Scientist: Let's start with the surface our nanobody covers on TonB from Shewanella, the protein that passes inner-membrane energy to transporters in the outer membrane. What does it look like?

Colleague: It is mixed. A strand runs through the middle with greasy and charged side chains, a helix lies to one side, and loops border the rest. The binder meets it mostly with CDR3, its longest loop.

Scientist: Here are the two chains, each numbered straight along its sequence.
Target, TonB: MKLALILCAFAFAISGCQSTSPQTNAAATQYVDLTQASSQEMASYWVLKHREEPRYPVEMAKNFEAGCVKLLLAINADGKVDYVKLLQSYPQDVFDFASAEAVGKWRWTAASSNPQHQPVLTIVDLSFKTSGSRNLKQWQQHCGTAS
Starting nanobody: QVQLVESGGGLVQAGDSLRLSCAASGRTSSDDSMGWFRQALGKEREFVAVINWSGGSTYYTDSVKGRFTISRDNAKNTVYLQMNSLKPEDTAVYYCARADFRILYIGSGADAMDYWGQGTQVTVSS

A model of the two together, with the target as the first chain:
Amino acid sequence: MKLALILCAFAFAISGCQSTSPQTNAAATQYVDLTQASSQEMASYWVLKHREEPRYPVEMAKNFEAGCVKLLLAINADGKVDYVKLLQSYPQDVFDFASAEAVGKWRWTAASSNPQHQPVLTIVDLSFKTSGSRNLKQWQQHCGTAS
Amino acid sequence: QVQLVESGGGLVQAGDSLRLSCAASGRTSSDDSMGWFRQALGKEREFVAVINWSGGSTYYTDSVKGRFTISRDNAKNTVYLQMNSLKPEDTAVYYCARADFRILYIGSGADAMDYWGQGTQVTVSS
């Protein structure tokens, strides 16, 4: 008569899986990539509700300098901007901050054709031009093909 | 292959300073961003700070402004987080992260980042 004490041998602490790497959980947001989509397709997902205008940088306005910025935006399920990436700008490093500061505050409403509030990636093009801009030829060369 | 290796974590007392380092290898773009996120026990990973490769512009979450400073040594492909006036609520695993493009704004998401380090523990005792 001997006790069967080995029931605890089943404490297979498969806790080896417990050394969770922080990476194992990154349930990344699944954005619909609309970066190549038409404006009509983008409008079938999200419609701009609140548009804050970028501030024209004071020195550029004083000097009548024009430019443009092309941005990638991530719009989340709440219609807020998760992040902004710079794709192109002219002049380099001039209008980038003003553009992003404004765009980060934009708010979007899900279109009726997007009832699931699917997050999206989209492109936003911003132009900085006044009627008296001195660099219009250069502006047209770098920015004139932006849609 | 982009790899990110954090160092400099440890146990400190409230009010102390600590400097984290993140060495990057396998650069994929000259116009990228690197930053720091943190995850306290039982909480979601949150944004701390980001710096762009060119231009050196920086962005911080509100709770660390004025206390933390992000900087970058481009020649060494290394990013630093100087953490001053540490508080117990700064206790977390700190992750270095990298994105292939210049990030100009981060709202609420870690999804801006393409590559992640393994993390380094920072513990601030009261």
């Amino acid at each position: 008569m001997k006790l069967a004490l080995i029931l605890c041998a089943f404490a297979f602490a498969i806790s080896g899986c417990q050394s969770t790497s922080p990476q194992t959980n990154a349930a990344a947001t699944q954005y619909v990539d609309l970066t190549q989509a038409s404006s009509q397709e983008m409008a079938s997902y999200w419609v701009l509700k609140h548009r804050e205008e970028p501030r024209y940088p004071v020195e550029m306005a004083k000097n009548f300098e024009a430019g443009c910025v092309k941005l990638l935006l991530a719009i989340n399920a709440d219609g807020k901007v998760d992040y902004v990436k710079l794709l192109q700008s002219y002049p380099q490093d001039v209008f980038d901050f003003a553009s992003a500061e404004a765009v980060g505050k934009w708010r979007w409403t899900a279109a009726s054709s997007n009832p699931q509030h699917q997050p999206v990636l989209t492109i936003v093009d911003l132009s900085f031009k006044t009627s008296g801009s001195r660099n219009l030829k250069q502006w047209q060369q770098h920015c004139g093909t932006a849609s | 292959q982009v790899q990110l290796v954090e160092s400099g974590g440890g146990l400190v007392q409230a009010g102390d300073s600590l400097r984290l380092s993140c060495a990057a290898s396998g650069r994929t773009s000259s116009d990228d961003s690197m930053g720091w996120f943190r995850q306290a026990l039982g909480k979601e990973r949150e944004f701390v700070a980001v710096i762009n490769w060119s231009g050196g512009s920086t962005y911080y979450t509100d709770s660390v402004k004025g206390r933390f400073t992000i900087s970058r040594d481009n020649a060494k492909n290394t990013v630093y987080l100087q953490m001053n006036s540490l508080k117990p609520e700064d206790t977390a695993v700190y992750y270095c992260a990298r994105a292939d493009f210049r990030i100009l704004y981060i709202g609420s998401g870690a999804d801006a980042m393409d590559y992640w380090g393994q993390g380094t523990q920072v513990t601030v005792s009261s």

Colleague: In the starting model, binder residues L104 and Y105 pair backbone to backbone with the target strand at L86 and V84. L104 also reaches helix residue A100, and S108 hydrogen-bonds to the target's D82. Keep in mind that the structures and every binding result we discuss are computed; none has been measured.

Scientist: Then the start is our first incumbent. Could F101I, in CDR3, give the binder a tighter predicted hold on the target?

Colleague: No, the predicted hold stays similar, so the incumbent stays. F101 rests against K85 and L87 of the target. I101 touches both and adds L86, while the binder's D114 loses its salt bridge with K85. Both side chains are greasy, which probably explains why the swap matters so little.

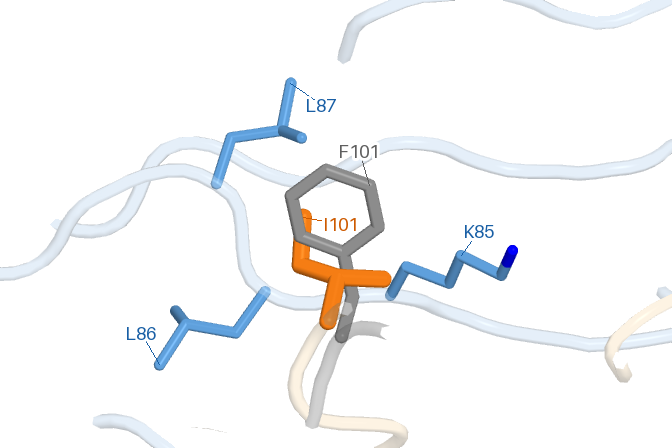
Close-up of F101I, with the old side chain in gray, the new one in orange and target residues K85, L86 and L87 in blue. In every panel, a dashed line is a polar contact in that particular model; a bond that most other predictions lack is treated as absent in the text.

Scientist: Next, a double mutation in the same loop, L104Y/A112N. How would you describe its predicted impact on binding?

Colleague: Negative, most likely, and by a large margin; the incumbent stays. Before the change, L104 pairs with V84 and nestles against L86, D96 and A100, while A112 touches Y83 and makes a backbone hydrogen bond to K85. Afterwards the model can't place either new residue reliably. Swapping greasy leucine for a larger, more polar tyrosine may be part of the problem, but this step can't divide the blame between the two mutations.

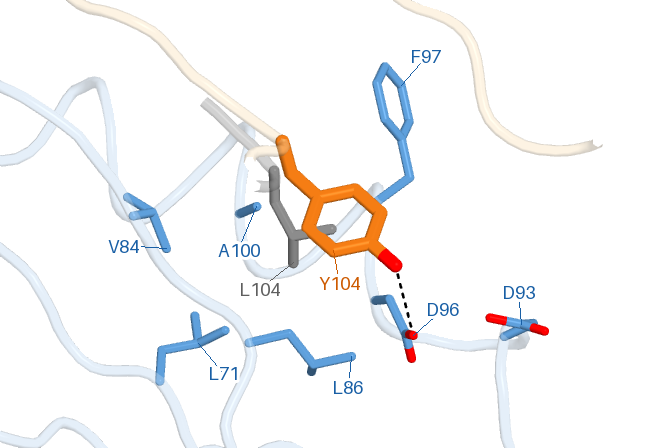
Close-up of L104Y beside target residues L71, V84, L86, D93, D96, F97 and A100.

Scientist: Does predicted binding survive G107R intact, still on the starting design?

Colleague: Yes, and it improves greatly in the prediction, so G107R becomes the incumbent. G107 offers only a backbone pairing with the target's D82. R107 keeps that pairing, adds a salt bridge to D82 and lies along V81. It also sits near K80, a like charge, but the attraction to D82 probably outweighs that. The whole pose shifts too: the binder's I106 gains contact with Y83, while R45 and D111 lose their hydrogen bonds to P22 and T29.

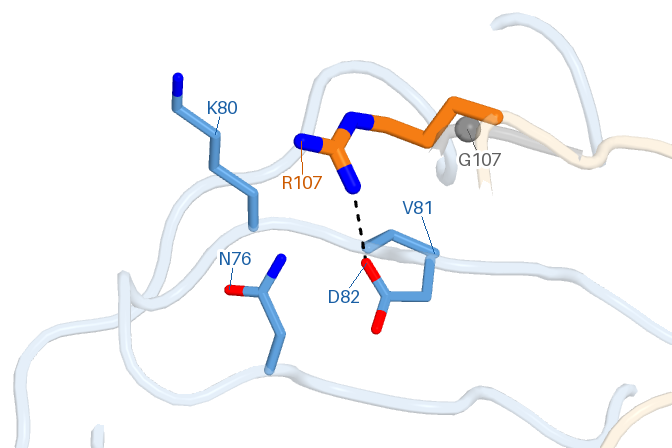
Close-up of G107R with target residues N76, K80, V81 and D82.

Scientist: With R107 in place, does L104H improve predicted binding, or is it a liability?

Colleague: It's a liability, and a large one by the predictions; the incumbent stays. L104 still has its strand pairing with V84 and its greasy contacts with L86 and A100. The model finds no dependable position for H104. Histidine is more polar than leucine, so it likely suits this greasy pocket poorly. Here the mutation stands alone, so the predicted loss belongs to position 104.

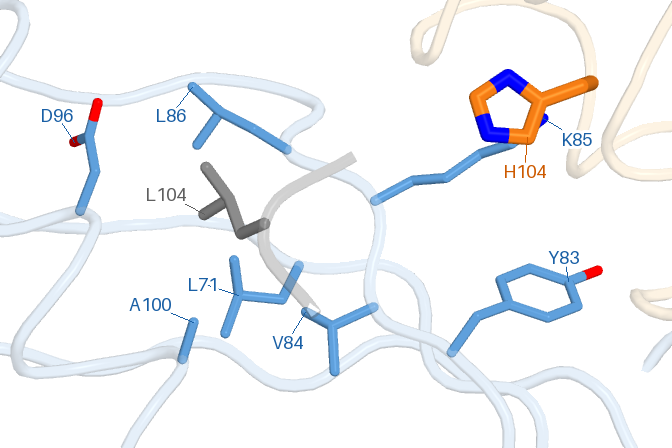
Close-up of L104H, laid onto the earlier design's pose, with target residues L71, Y83, V84, K85, L86, D96 and A100.

Scientist: Up, down, or flat: predicted binding after R102P?

Colleague: Up, plainly, according to the predictions, and P102 joins R107 in the incumbent. R102 has salt bridges with the target's D93 and D96, along with a backbone pairing and side-chain contact at L86. P102 keeps both links to L86 and gives up the salt bridges. On contacts alone that looks like a loss, so they don't explain the gain.

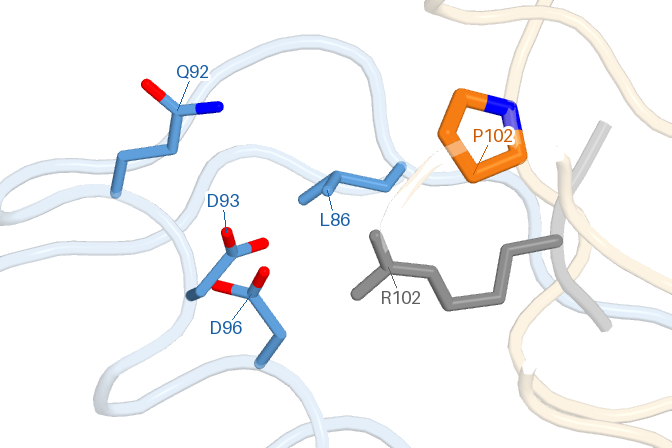
Close-up of R102P with target residues L86, Q92, D93 and D96.

Scientist: Near the end of CDR3 sits A112. Characterise the predicted binding outcome of A112Y.

Colleague: Badly impaired binding, as modelled, so the incumbent stays. A112 is small, touches Y83 and makes a backbone hydrogen bond to K85. Y112 still touches Y83, but that hydrogen bond disappears. So do the contact between the binder's I106 and Y83 and the salt bridge between D114 and K85. The likeliest reason is size: a tyrosine seems too bulky for a spot that alanine fills.

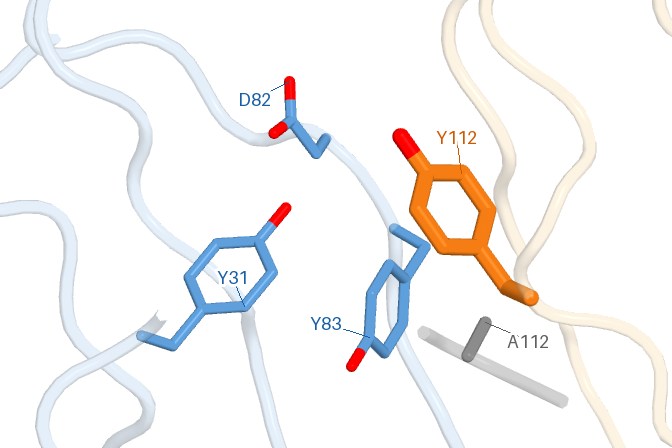
Close-up of A112Y with target residues Y31, D82 and Y83.

Scientist: Back to position 101, where the incumbent still has phenylalanine. Could F101Y give a tighter predicted hold?

Colleague: No, the hold is expected to stay similar, and the incumbent is unchanged. F101 touches K85 and L87; Y101 touches those two and L86. The ring remains and only a hydroxyl is added, which probably makes little difference here.

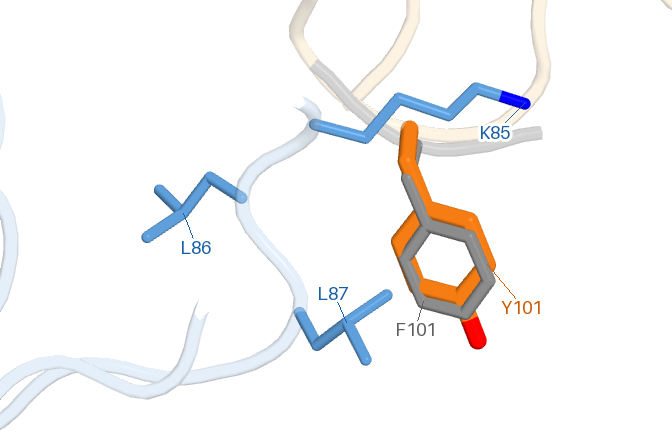
Close-up of F101Y with target residues K85, L86 and L87.

Scientist: How would you describe the predicted impact of G109F?

Colleague: Negative, most likely, though not among the largest drops; the incumbent stays. G109 only grazes the target's Y83, and F109 finds no lasting contact at all. Nearby, the binder's S108 loses its side-chain hydrogen bond to D82, and D111 ends up close to D82, where like charges repel. I103 does gain contact with K85. A large ring in place of glycine probably disturbs its neighbors without earning a contact of its own.

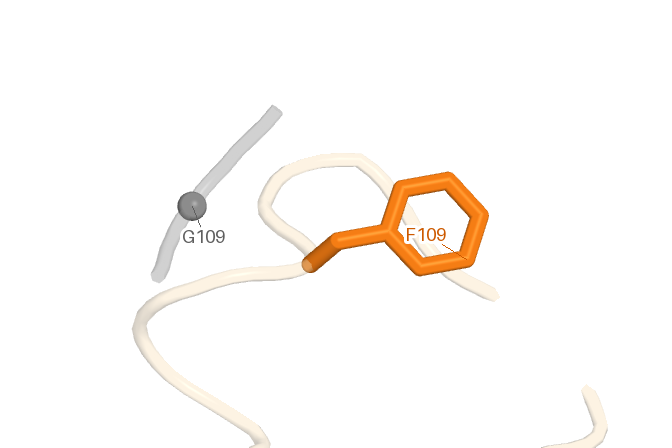
Close-up of G109F, with the old binder laid onto the new pose and no target residue close enough to be drawn.

Scientist: Does predicted binding survive I103L intact?

Colleague: No, it weakens in the prediction, and the incumbent stays. I103 makes only light contact with V84 and K85. L103 settles more firmly against Y83 and K85, yet the design ranks lower. The contacts don't account for that.

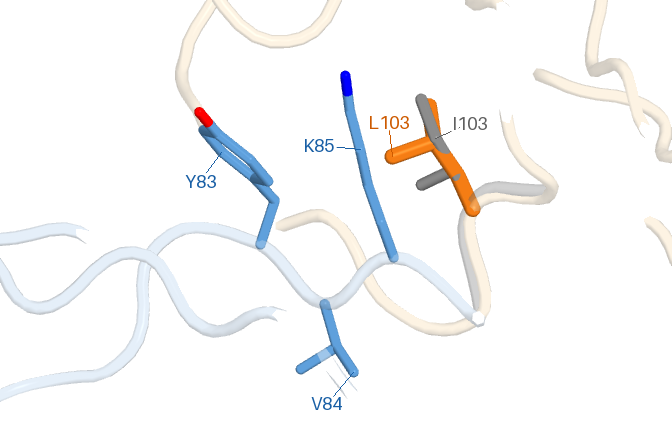
Close-up of I103L with target residues Y83, V84 and K85.

Scientist: Does D111G improve predicted binding, or is it a liability?

Colleague: Neither; it's neutral by the predictions, and the incumbent stays. D111 touches Y31 and Y83 and hydrogen-bonds to Y83. G111 has no side chain to do the touching, but its backbone makes a hydrogen bond to Y83. That surviving link may be why so little changes.

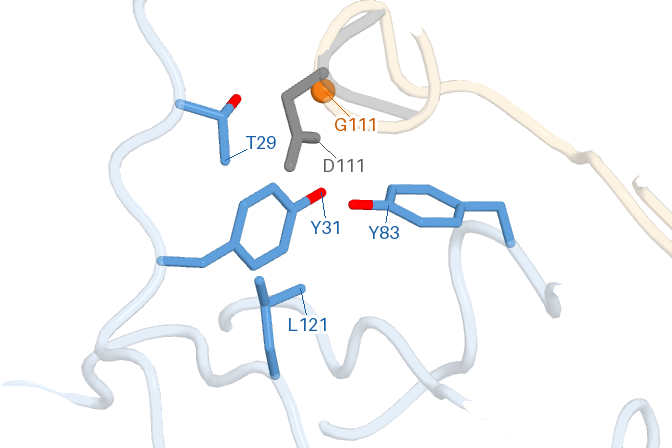
Close-up of D111G with target residues T29, Y31, Y83 and L121.

Scientist: Up, down, or flat: predicted binding after the double mutation I103L/Y105V?

Colleague: Down, and steeply, in the model; the incumbent stays. L103 makes the same contacts as it does alone. Y105, though, starts out paired with V84 through the backbone and touching V81, V84 and G104, whereas V105 merely brushes D82 and Y83. S108 also loses its hydrogen bond to D82. I103L alone costs less against this same incumbent, so Y105V probably adds to the damage, perhaps because valine is too small to replace tyrosine's contacts.

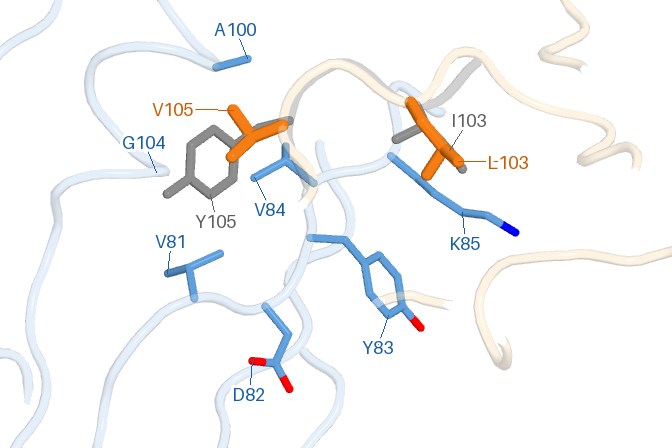
Close-up of I103L/Y105V with target residues V81, D82, Y83, V84, K85, A100 and G104.

Scientist: Now F101I returns with a partner, as F101I/A110T. Characterise the predicted outcome.

Colleague: Improved binding, plainly so in the predictions, and both mutations enter the incumbent. I101 covers K85 and L87 just as F101 does. A110 has no lasting contact, and T110 only skims A28. I103 gains contact with K85, while D114 loses its salt bridge there. F101I was neutral on the starting design, which hints that A110T or the combination matters, but nothing isolates A110T. Contacts this modest don't really explain the gain.

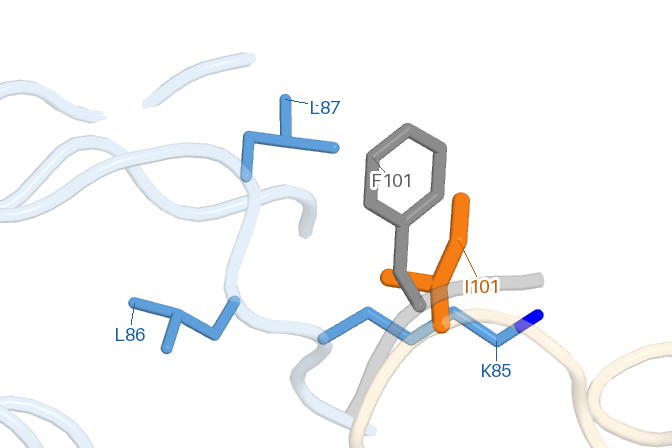
Close-up of F101I with target residues K85, L86 and L87.

Scientist: Could S108P give this new incumbent a tighter predicted hold?

Colleague: No, a much looser one is predicted, so the incumbent stays. S108 holds D82 twice, through a backbone pairing and a side-chain hydrogen bond. P108 keeps neither and has no lasting contact. Y105 and T110 move against D82, but I106 loses Y83, and D111 loses both Y31 and Y83. Proline has no hydroxyl to replace serine's, which likely contributes.

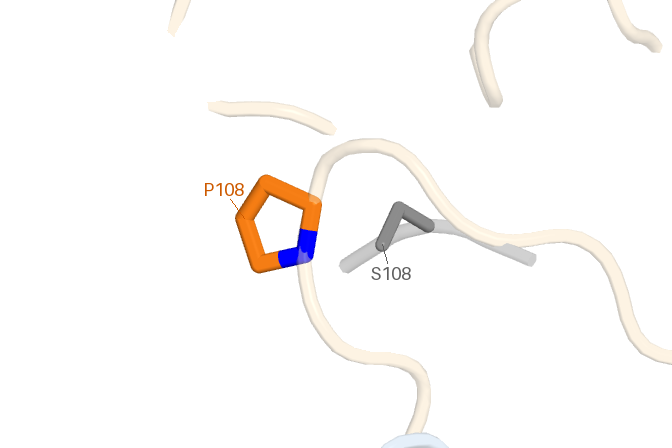
Close-up of S108P, with the old binder laid onto the new pose and no target residue close enough to be drawn.

Scientist: How would you describe the predicted impact of I103V?

Colleague: Negligible, most likely, and the incumbent stays. I103 and V103 both rest against K85, and Y105 gains a hydrogen bond to the backbone of G104. Valine is only slightly smaller than isoleucine and just as greasy, so a flat result seems reasonable.

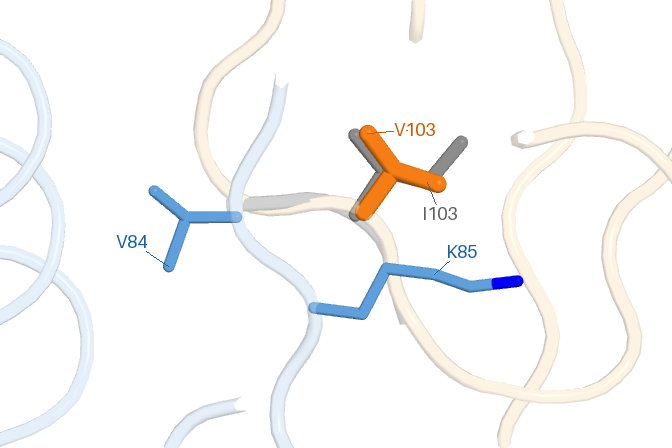
Close-up of I103V with target residues V84 and K85.

Scientist: And does predicted binding survive S108L/D111E intact?

Colleague: No, it weakens severely in the model, and the incumbent stays. L108 keeps the backbone pairing with D82 but loses the side-chain hydrogen bond, as a greasy side chain must. E111 gives up Y83, keeps Y31, and picks up A28 and T29, with a hydrogen bond to the T29 backbone. The binder's E44 gains A27, while R107 loses some of its contact with D82. The two mutations arrive together, so their shares stay unknown.

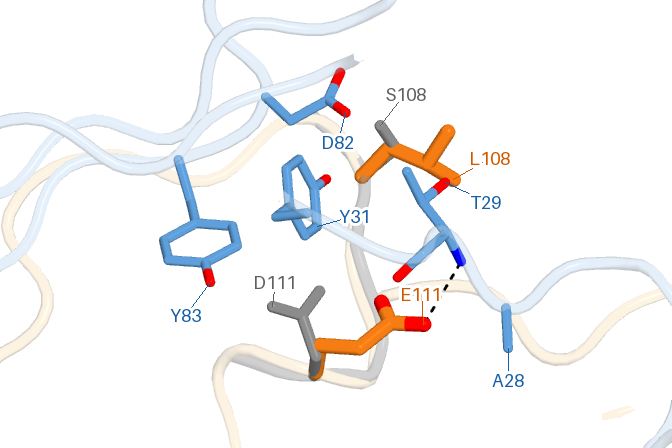
Close-up of S108L/D111E with target residues A28, T29, Y31, D82 and Y83.

Scientist: So which design ends up on top?

Colleague: The last incumbent, which carries F101I, R102P, G107R and A110T. It is predicted to bind far better than the start, though whether it binds in reality is unknown.
Best design: QVQLVESGGGLVQAGDSLRLSCAASGRTSSDDSMGWFRQALGKEREFVAVINWSGGSTYYTDSVKGRFTISRDNAKNTVYLQMNSLKPEDTAVYYCARADIPILYIRSGTDAMDYWGQGTQVTVSS

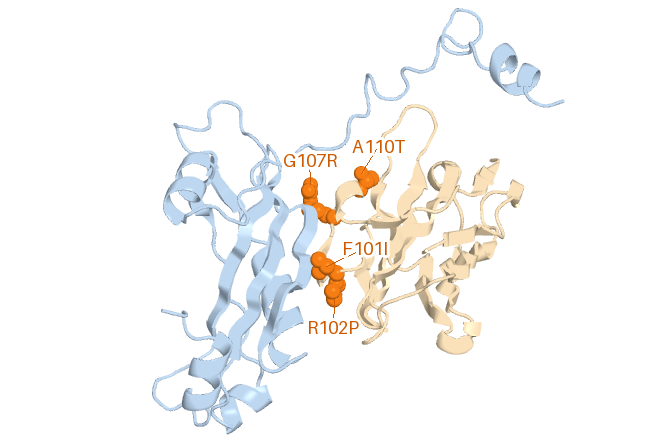
The whole final complex, with the target in pale blue, the binder in pale orange and the side chains that differ from the start as orange spheres.

Scientist: What does this target want from a binder, then?

Colleague: The predictions favor a CDR3 that pairs with the strand from D82 to L86 and puts the right side chain at each point. Position 104 wants greasy leucine against L86 and A100; histidine fails there, and tyrosine fails in company with A112N. Position 105 seems to want tyrosine's broad contact, though valine was tried only alongside I103L. Around D82, arginine at 107 supplies the opposite charge and serine at 108 a hydrogen bond. Proline at 108 is costly, and leucine looks poor, though it came with D111E.

Scientist: And the less demanding positions?

Colleague: Position 101 accepts phenylalanine, tyrosine or isoleucine against K85 and L87. At 103, isoleucine and valine rank alike and leucine does worse, for reasons the contacts don't show. Proline is favored at 102, also unexplained, and threonine at 110 is promising but untested alone. Position 111 tolerates glycine, while glutamate there remains unresolved. What to avoid is bulk at 109 and 112, polar rings at 104, and anything that costs the binder its grip on D82.